# Substitutions in a minibinder against a flagellar brake protein

Our target was a flagellar brake protein from Eubacteriales, possibly a single domain of it.

Target sequence: MKVTFAIGDRIELMHIKSAIGRKVSDKKYGSQLLDFDGDRTAKIAMPISEGKVIPLEIDDDYNLCFFTNSGLYQCTARIKKRYTENRMYVMDVIFLTPLKKFQRRKFYRLDCLFPIRYRIVPKEQFEKKNEAEQDKEKDEILWEEGTISDLSGGGIRFHGNVECKKGDFVEIVLPLSLQSGIIPLSLYMKVVSCVHFEGSRVAYETRGEFLNINEKERETVIKYVFEEQRRRMRKE

Starting binder: DDDDDDFYFDFELEERDGYYILTLIMYNKDGKILGPKRQKLRVKDDDDDENDKRIFSAYQQLRHELIKDYYDDNDDDDD

This is the structural model for those sequences.
């Protein structure tokens, strides 16, 4: 996909690697796009901090974030040249990674894989909030087993052998493994889609959005997402 | 109440050379970009619990700052 850059687009740089083994700077630097070759080379202004030009070291690596009219883009880049052009201090950088656009979503979504239990709930039972909490029939309910495939603060996607219909209400029990222990979280969701997989051992993929999730429950899910994301980064 | 439903967000968490870099970007329902806000956190070796707590606290801090910036910008639209 083509990235639409405009001259003067704001750039933020964060130091990530020193070519000569010096301590990496904690500072965040601001710059502007001056030219882009359409591929992997750009000319940017030398950063200014506290009124002074900051000559970033040649061959050092930086994380670059471009603020464009079409969105926010990020890459890793290396400083290749520093020079003066038209009385302006400039640098040539080369991209070490492709430009990646930040995705738009209500909640960050974690790809995950762990067992869950779920059931399709009659609409009338779902509409009785606190009164339904007195219902002791939950111990008699036939739970279906499934496997979650992604989780966010707004919903989940899971696999199971029971077909759901768009608009169905589903109660799902998530055994979230947090640092504080395993927290079994019972949440309700409304089915957005259910897709059948021909020839698959897992018959259906169901996607739904949470209903009536309170702020504490949502924070628990988001906390789990961050903890699991960090855990995965360490194991890679 | 449920004002979070009016915001979209994404984040990246990177680890390099003993640091985490957390980038949080939010969008309103009209697609206006809020941020990014970024924070660099020193990795605490041998203390996963502390690292997780600090990352979540940074997320909450950045989210708060982004929402605050959004309402401050909307003061310019009060004509």
């Amino acid at each position: 996909m083509k990235v639409t850059f405009a001259i003067g687009d704001r750039i933020e740089l964060m130091h990530i690697k020193s070519a000569i083994g010096r301590k990496v700077s904690d500072k965040k630097y601001g710059s502007q796009l001056l030219d882009f070759d359409g591929d992997r080379t750009a000319k940017i202004a030398m950063p200014i901090s506290e009124g002074k030009v900051i000559p970033l070291e040649i061959d050092d690596d930086y994380n670059l974030c471009f603020f464009t009219n079409s969105g926010l883009y990020q890459c890793t880049a290396r400083i290749k040249k520093r020079y003066t052009e038209n009385r302006m201090y400039v640098m040539d950088v080369i991209f070490l990674t492709p430009l990646k656009k930040f995705q738009r979503r209500k909640f960050y979504r974690l790809d995950c894989l762990f067992p869950i239990r779920y059931r399709i709930v009659p609409k009338e039972q779902f509409e009785k909030k606190n009164e339904a909490e007195q219902d002791k029939e939950k111990d008699e309910i036939l739970w279906e087993e499934g496997t979650i495939s992604d989780l966010s603060g707004g919903g989940i996607r899971f696999h199971g052998n029971v077909e759901c219909k768009k608009g169905d209400f589903v109660e799902i029990v998530l055994p979230l493994s947090l640092q504080s222990g395993i927290i079994p979280l019972s949440l309700y969701m409304k089915v957005v889609s259910c897709v059948h997989f021909e020839g698959s051992r897992v018959a259906y993929e169901t996607r739904g959005e949470f209903l009536n999730i309170n702020e504490k429950e949502r924070e628990t899910v988001i906390k789990y997402v961050f903890e699991e994301q960090r855990r995965r980064m360490r194991k890679e | 109440d449920d004002d979070d439903d009016d915001f979209y967000f994404d984040f990246e968490l990177e680890e390099r050379d003993g640091y985490y870099i957390l980038t949080l970007i939010m969008y309103n329902k009209d697609g206006k970009i809020l941020g990014p806000k970024r924070q660099k956190l020193r990795v605490k070796d041998d203390d996963d619990d502390e690292n997780d707590k600090r990352i979540f606290s940074a997320y909450q801090q950045l989210r708060h700052e982004l929402i605050k910036d959004y309402y401050d910008d909307n003061d310019d639209d009060d004509d």

Every structure and every effect on binding here was computed rather than measured.

## The first two strands of the binder

As far as binding the target went, our first substitution, D10I in the binder's first strand, was predicted to be detrimental. Neither version could be placed reliably on the target, so contacts offered no explanation, and the starting design remained the incumbent.

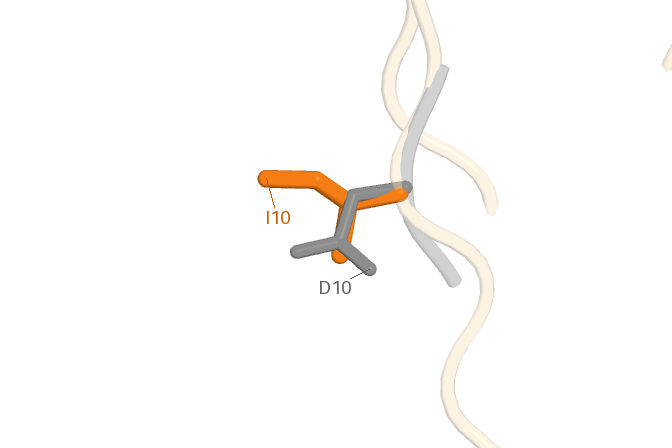
D10I, with the old binder laid onto the new pose, the old side chain gray and the new one orange; target residues, blue in other close-ups, are too distant to appear. The close-ups each come from a single predicted structure, whose polar contacts are dashed; the text counts only contacts that most of the models share.

The L13A mutant, with a shorter side chain further along that strand, seemed in the prediction to bind less strongly than the incumbent. Its position on the target was also uncertain.

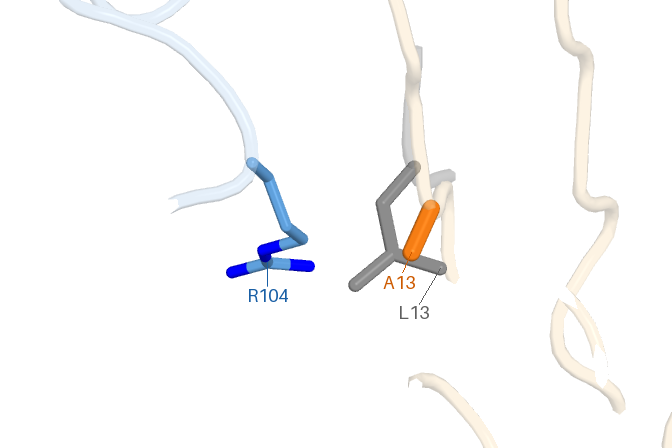
L13A and target Arg104, with the old binder overlaid on the new pose.

For R16H, still in the first strand, the predicted outcome was a loss of affinity. Again we had no dependable complex to tell us why.

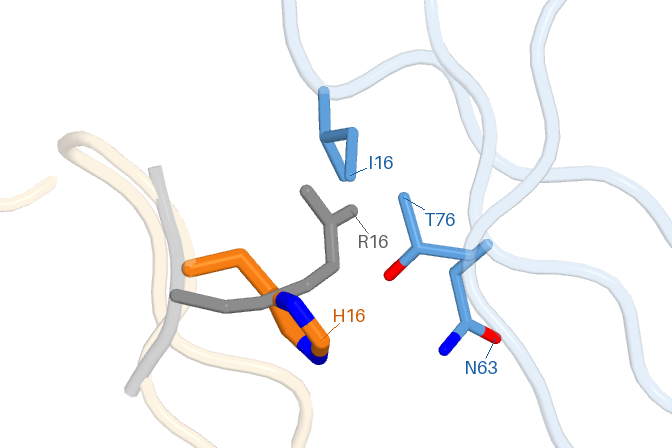
R16H and target Ile16, Asn63 and Thr76, with the old binder overlaid on the new pose.

F7E, when placed in the incumbent, seemed inconsequential for predicted binding. Trading an aromatic ring for an acid in the loop before that strand left the docking unresolved.

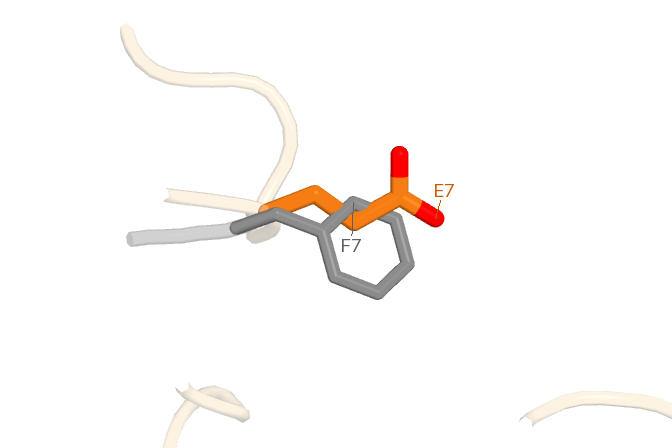
F7E, with the old binder overlaid on the new pose and no target residue near enough to draw.

Next came Y27N, a small amide replacing a ring in the second strand. Relative to the incumbent, computed affinity was lowered, and there were still no trustworthy contacts to read.

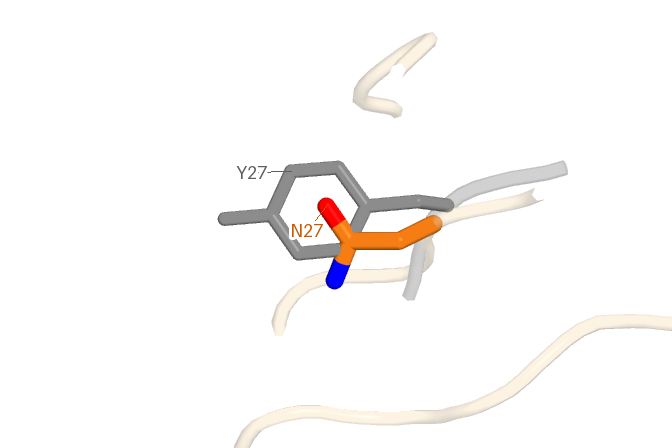
Y27N, with the old binder overlaid on the new pose and no target residue in range.

With F11N, back in the first strand, the binder's modelled hold on the target loosened. A hydrophobic side chain had become polar, but without a settled pose the cause stayed open.

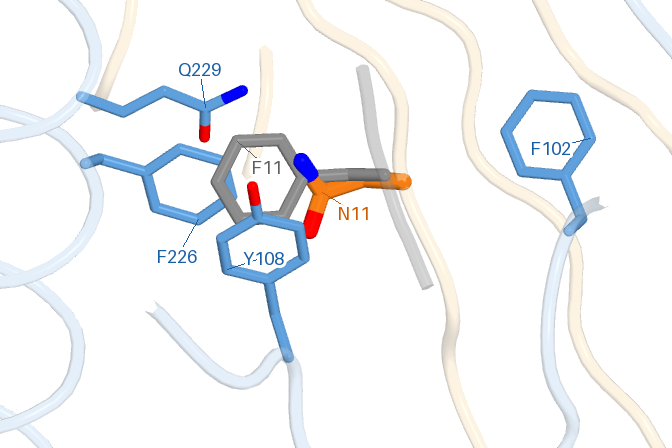
F11N with target Phe102, Tyr108, Phe226 and Gln229.

For binding the target, F9L was predicted to be highly beneficial. The binder now took up a well-defined position, with the backbone of its first-strand Leu9 hydrogen-bonded to the backbones of target Lys106 and Tyr108. Those bonds did not involve the side chain, so leucine may have helped indirectly, letting the chains pair where the bulkier ring had not. This mutant became the incumbent.

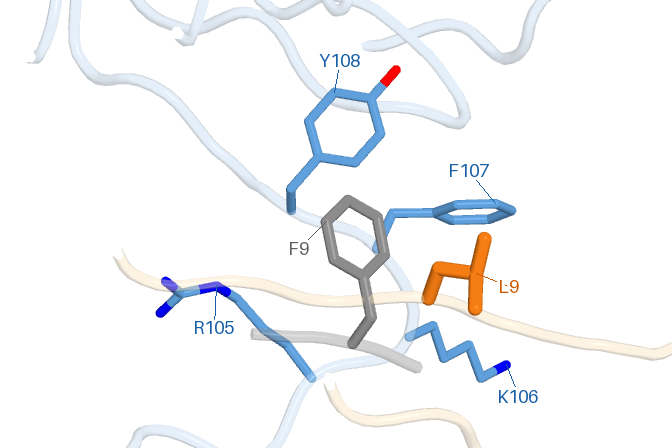
F9L with target Arg105, Lys106, Phe107 and Tyr108.

The L13F mutant appeared in the model to bind far less strongly than this new incumbent. Binder Leu13 had rested against target Met233; phenylalanine also reached Phe226, Gln229 and Arg230, and its backbone hydrogen-bonded to Gln229. However, binder Phe11 lost target Val225, and binder Tyr20 lost its hydrogen bond to target Arg230. The larger ring plausibly won its contacts by disturbing its neighbours.

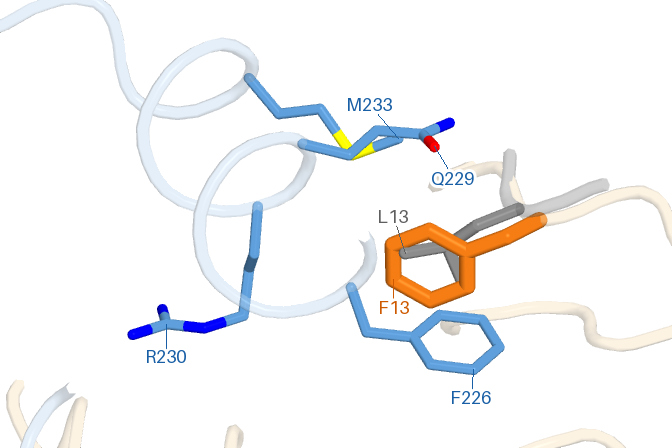
L13F with target Phe226, Gln229, Arg230 and Met233.

For E12F, next door, the prediction was a large loss of affinity. Binder Glu12 had formed a salt bridge with target Lys100 while touching Phe102. The ring touched both, and target Gln74 too, but could not pair with a charge. Apparently the extra packing did not make up for the salt bridge.

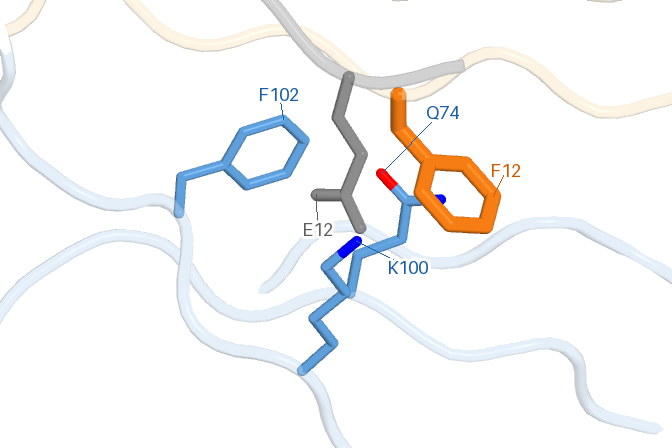
E12F with target Gln74, Lys100 and Phe102.

## The second helix and the wider sheet

D52Y, placed in the incumbent's second helix, seemed strongly unfavorable to predicted binding. Binder Asp52 had formed a salt bridge with target Arg230, despite lying near the like charge of target Glu227. With tyrosine, the complex could no longer be modelled reliably. Losing the bridge or adding bulk may have outweighed any relief from repulsion.

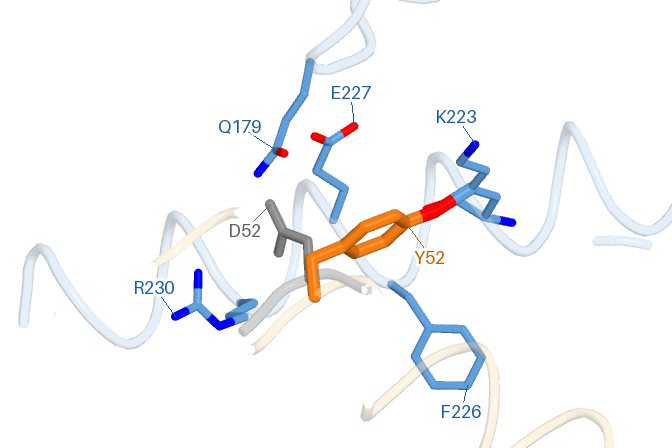
D52Y with target Gln179, Lys223, Phe226, Glu227 and Arg230.

Then came R38V, in the fourth strand. Relative to the incumbent, predicted affinity was lowered. Binder Arg38 had made a salt bridge to target Glu12, hydrogen bonds with Lys28 and Asn63, and packing contacts with Met14 and Cys65. Valine merely lay against target Met14 and Asn63. A new salt bridge from binder Asp10 to target Lys100 apparently could not replace the long arginine's polar network.

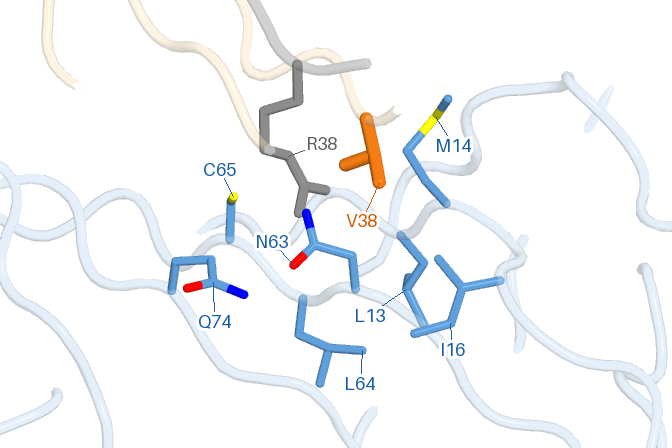
R38V with target residues including Met14, Asn63, Cys65 and Gln74.

With Y59F, in the second helix, the binder's computed hold loosened sharply. Binder Tyr59 had leaned on target Ile222 and Phe226, whereas phenylalanine kept only Ile222. The backbone bond between binder Leu9 and target Tyr108 also disappeared. The deleted hydroxyl had shown no hydrogen bond to the target, so it may instead have helped position the helix and strand.

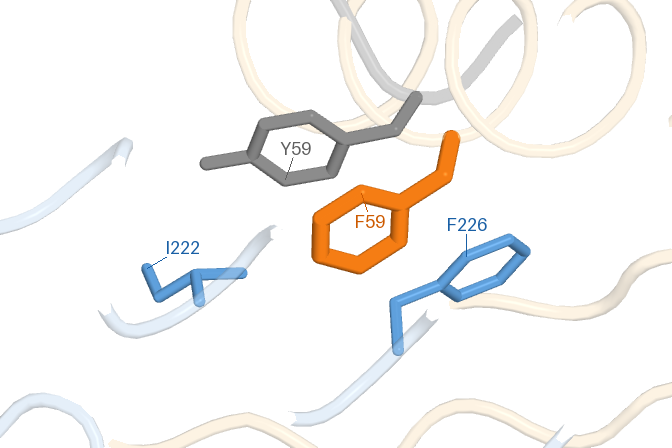
Y59F with target Ile222 and Phe226.

As far as binding went, I25N in the second strand was predicted to be very detrimental. Binder Ile25 had sat against target Phe102, while asparagine found no lasting partner. The binder shifted, and its Glu12 lost target Lys100 and Phe102. This suggested that a hydrophobic side chain against that aromatic ring helped keep the sheet in place.

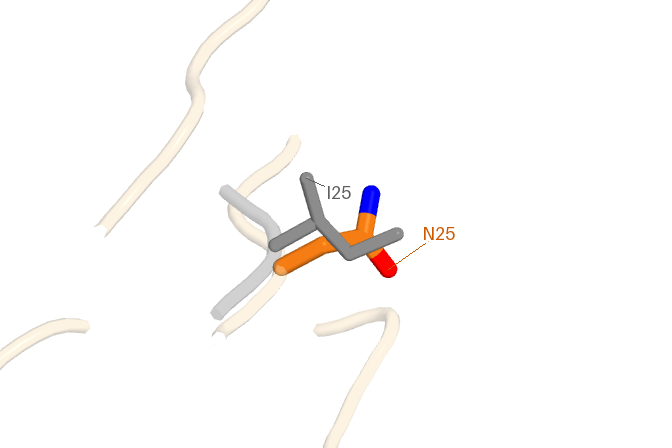
I25N, with the old binder overlaid on the new pose and no target residue close enough to show.

The K40R mutant, altered in the fourth strand, seemed by computation to bind less strongly than the incumbent. Arginine kept the lysine's hydrogen bonds to the backbones of target His15 and Ser25, and added a salt bridge to Asp26 and packing against Met14 and Val24. The contacts did not explain this result.

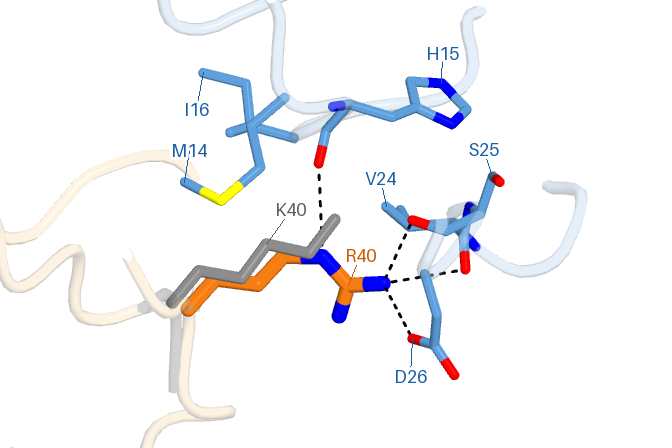
K40R with target Met14, His15, Ile16, Val24, Ser25 and Asp26.

## The target loop around Phe107 and Tyr108

For Y8D, in the first strand, the predicted outcome was a gain of affinity. Binder Tyr8 had touched target Lys106 and Phe107, and aspartate retained only Phe107. Although some contacts elsewhere were lost, binder Leu9 now reached target Ile222, binder Asp10 hydrogen-bonded to the backbone of target Arg105, and binder Ile25 met target Arg104. A small acid may have let the strand settle beside this basic loop, though it formed no salt bridge. The mutant, carrying both F9L and Y8D, became the incumbent.

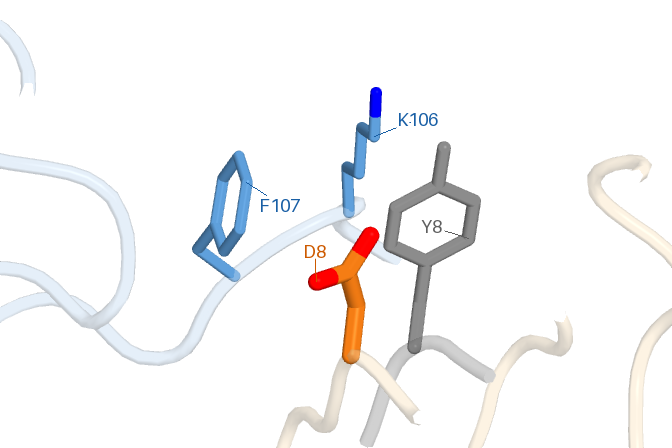
Y8D with target Lys106 and Phe107.

D10N, when placed in that incumbent, seemed inconsequential for predicted binding. Binder Asp10 had hydrogen-bonded to the target backbone at Arg105 and Tyr108; asparagine did so at Gln103 and Tyr108, and still lay against Arg105 and Phe107. Hydrogen bonding therefore looked more important here than charge. The substitution was not kept.

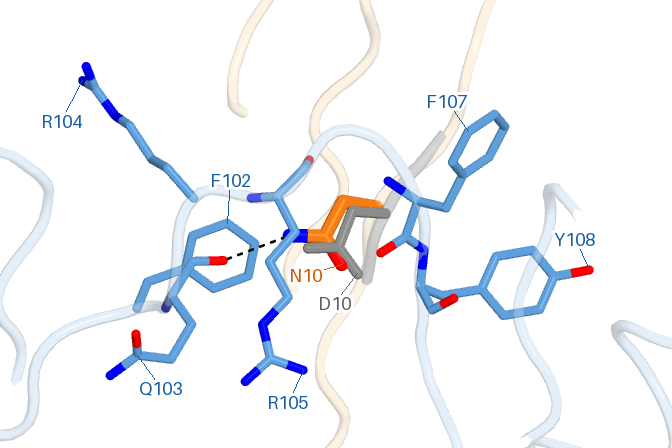
D10N with target residues including Gln103, Arg105, Phe107 and Tyr108.

One position along was F11H. Relative to the incumbent, modelled affinity was lowered. Binder Phe11 had nestled among target Tyr108, Ile222, Val225 and Phe226. Histidine gained hydrogen bonds with target Arg105 and Gln229 but lost Ile222 and Val225, and the backbone bond of binder Leu9 moved from target Tyr108 to Lys106. This hydrophobic patch probably preferred a nonpolar ring, consistent with the earlier F11N result.

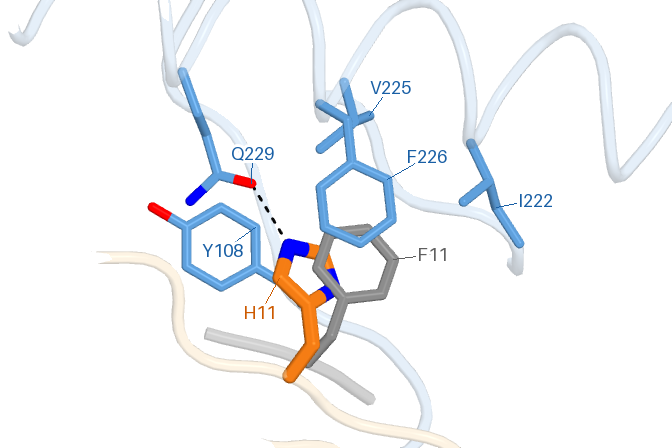
F11H with target Tyr108, Ile222, Val225, Phe226 and Gln229.

## The interface as a whole

The best design carried Y8D and F9L. It had a confidently modelled interface and was predicted to bind far better than the starting binder.

Final binder: DDDDDDFDLDFELEERDGYYILTLIMYNKDGKILGPKRQKLRVKDDDDDENDKRIFSAYQQLRHELIKDYYDDNDDDDD

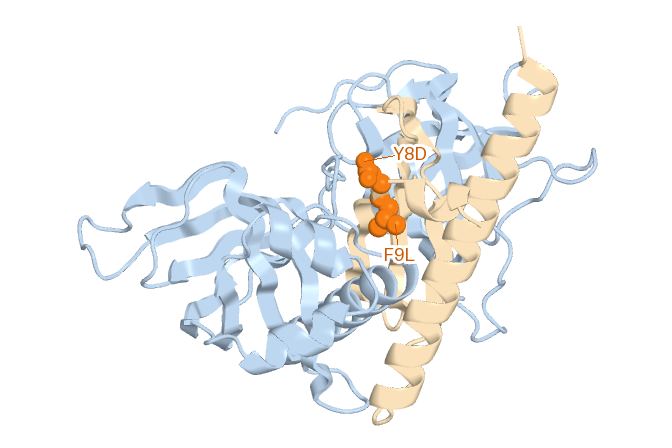
The final complex, with the target pale blue, the binder pale orange and the side chains from Y8D and F9L as orange spheres.

So what did this target want from a binder? The predictions favored a first strand paired with the target backbone at Tyr108, with aspartate over tyrosine at binder position 8, leucine over phenylalanine at 9, and a small hydrogen-bonding residue, aspartate or asparagine, at 10. Against the target helix bearing Ile222, Phe226 and Met233, they favored the binder's aromatic Phe11 and Tyr59 and its medium-sized Leu13. Against target Phe102, they favored hydrophobic Ile25.

Around that core, they favored charged binder residues: Arg38 facing target Glu12, Asp52 facing target Arg230, Lys40 reaching the target backbone, and an acid near target Lys100, a role held first by binder Glu12 and in the final design by Glu14. They disfavored polar side chains at binder positions 11 and 25, aromatic rings at 12, 13 and 52, and even the conservative Y59F and K40R. Added contacts alone were no guarantee of better predicted binding.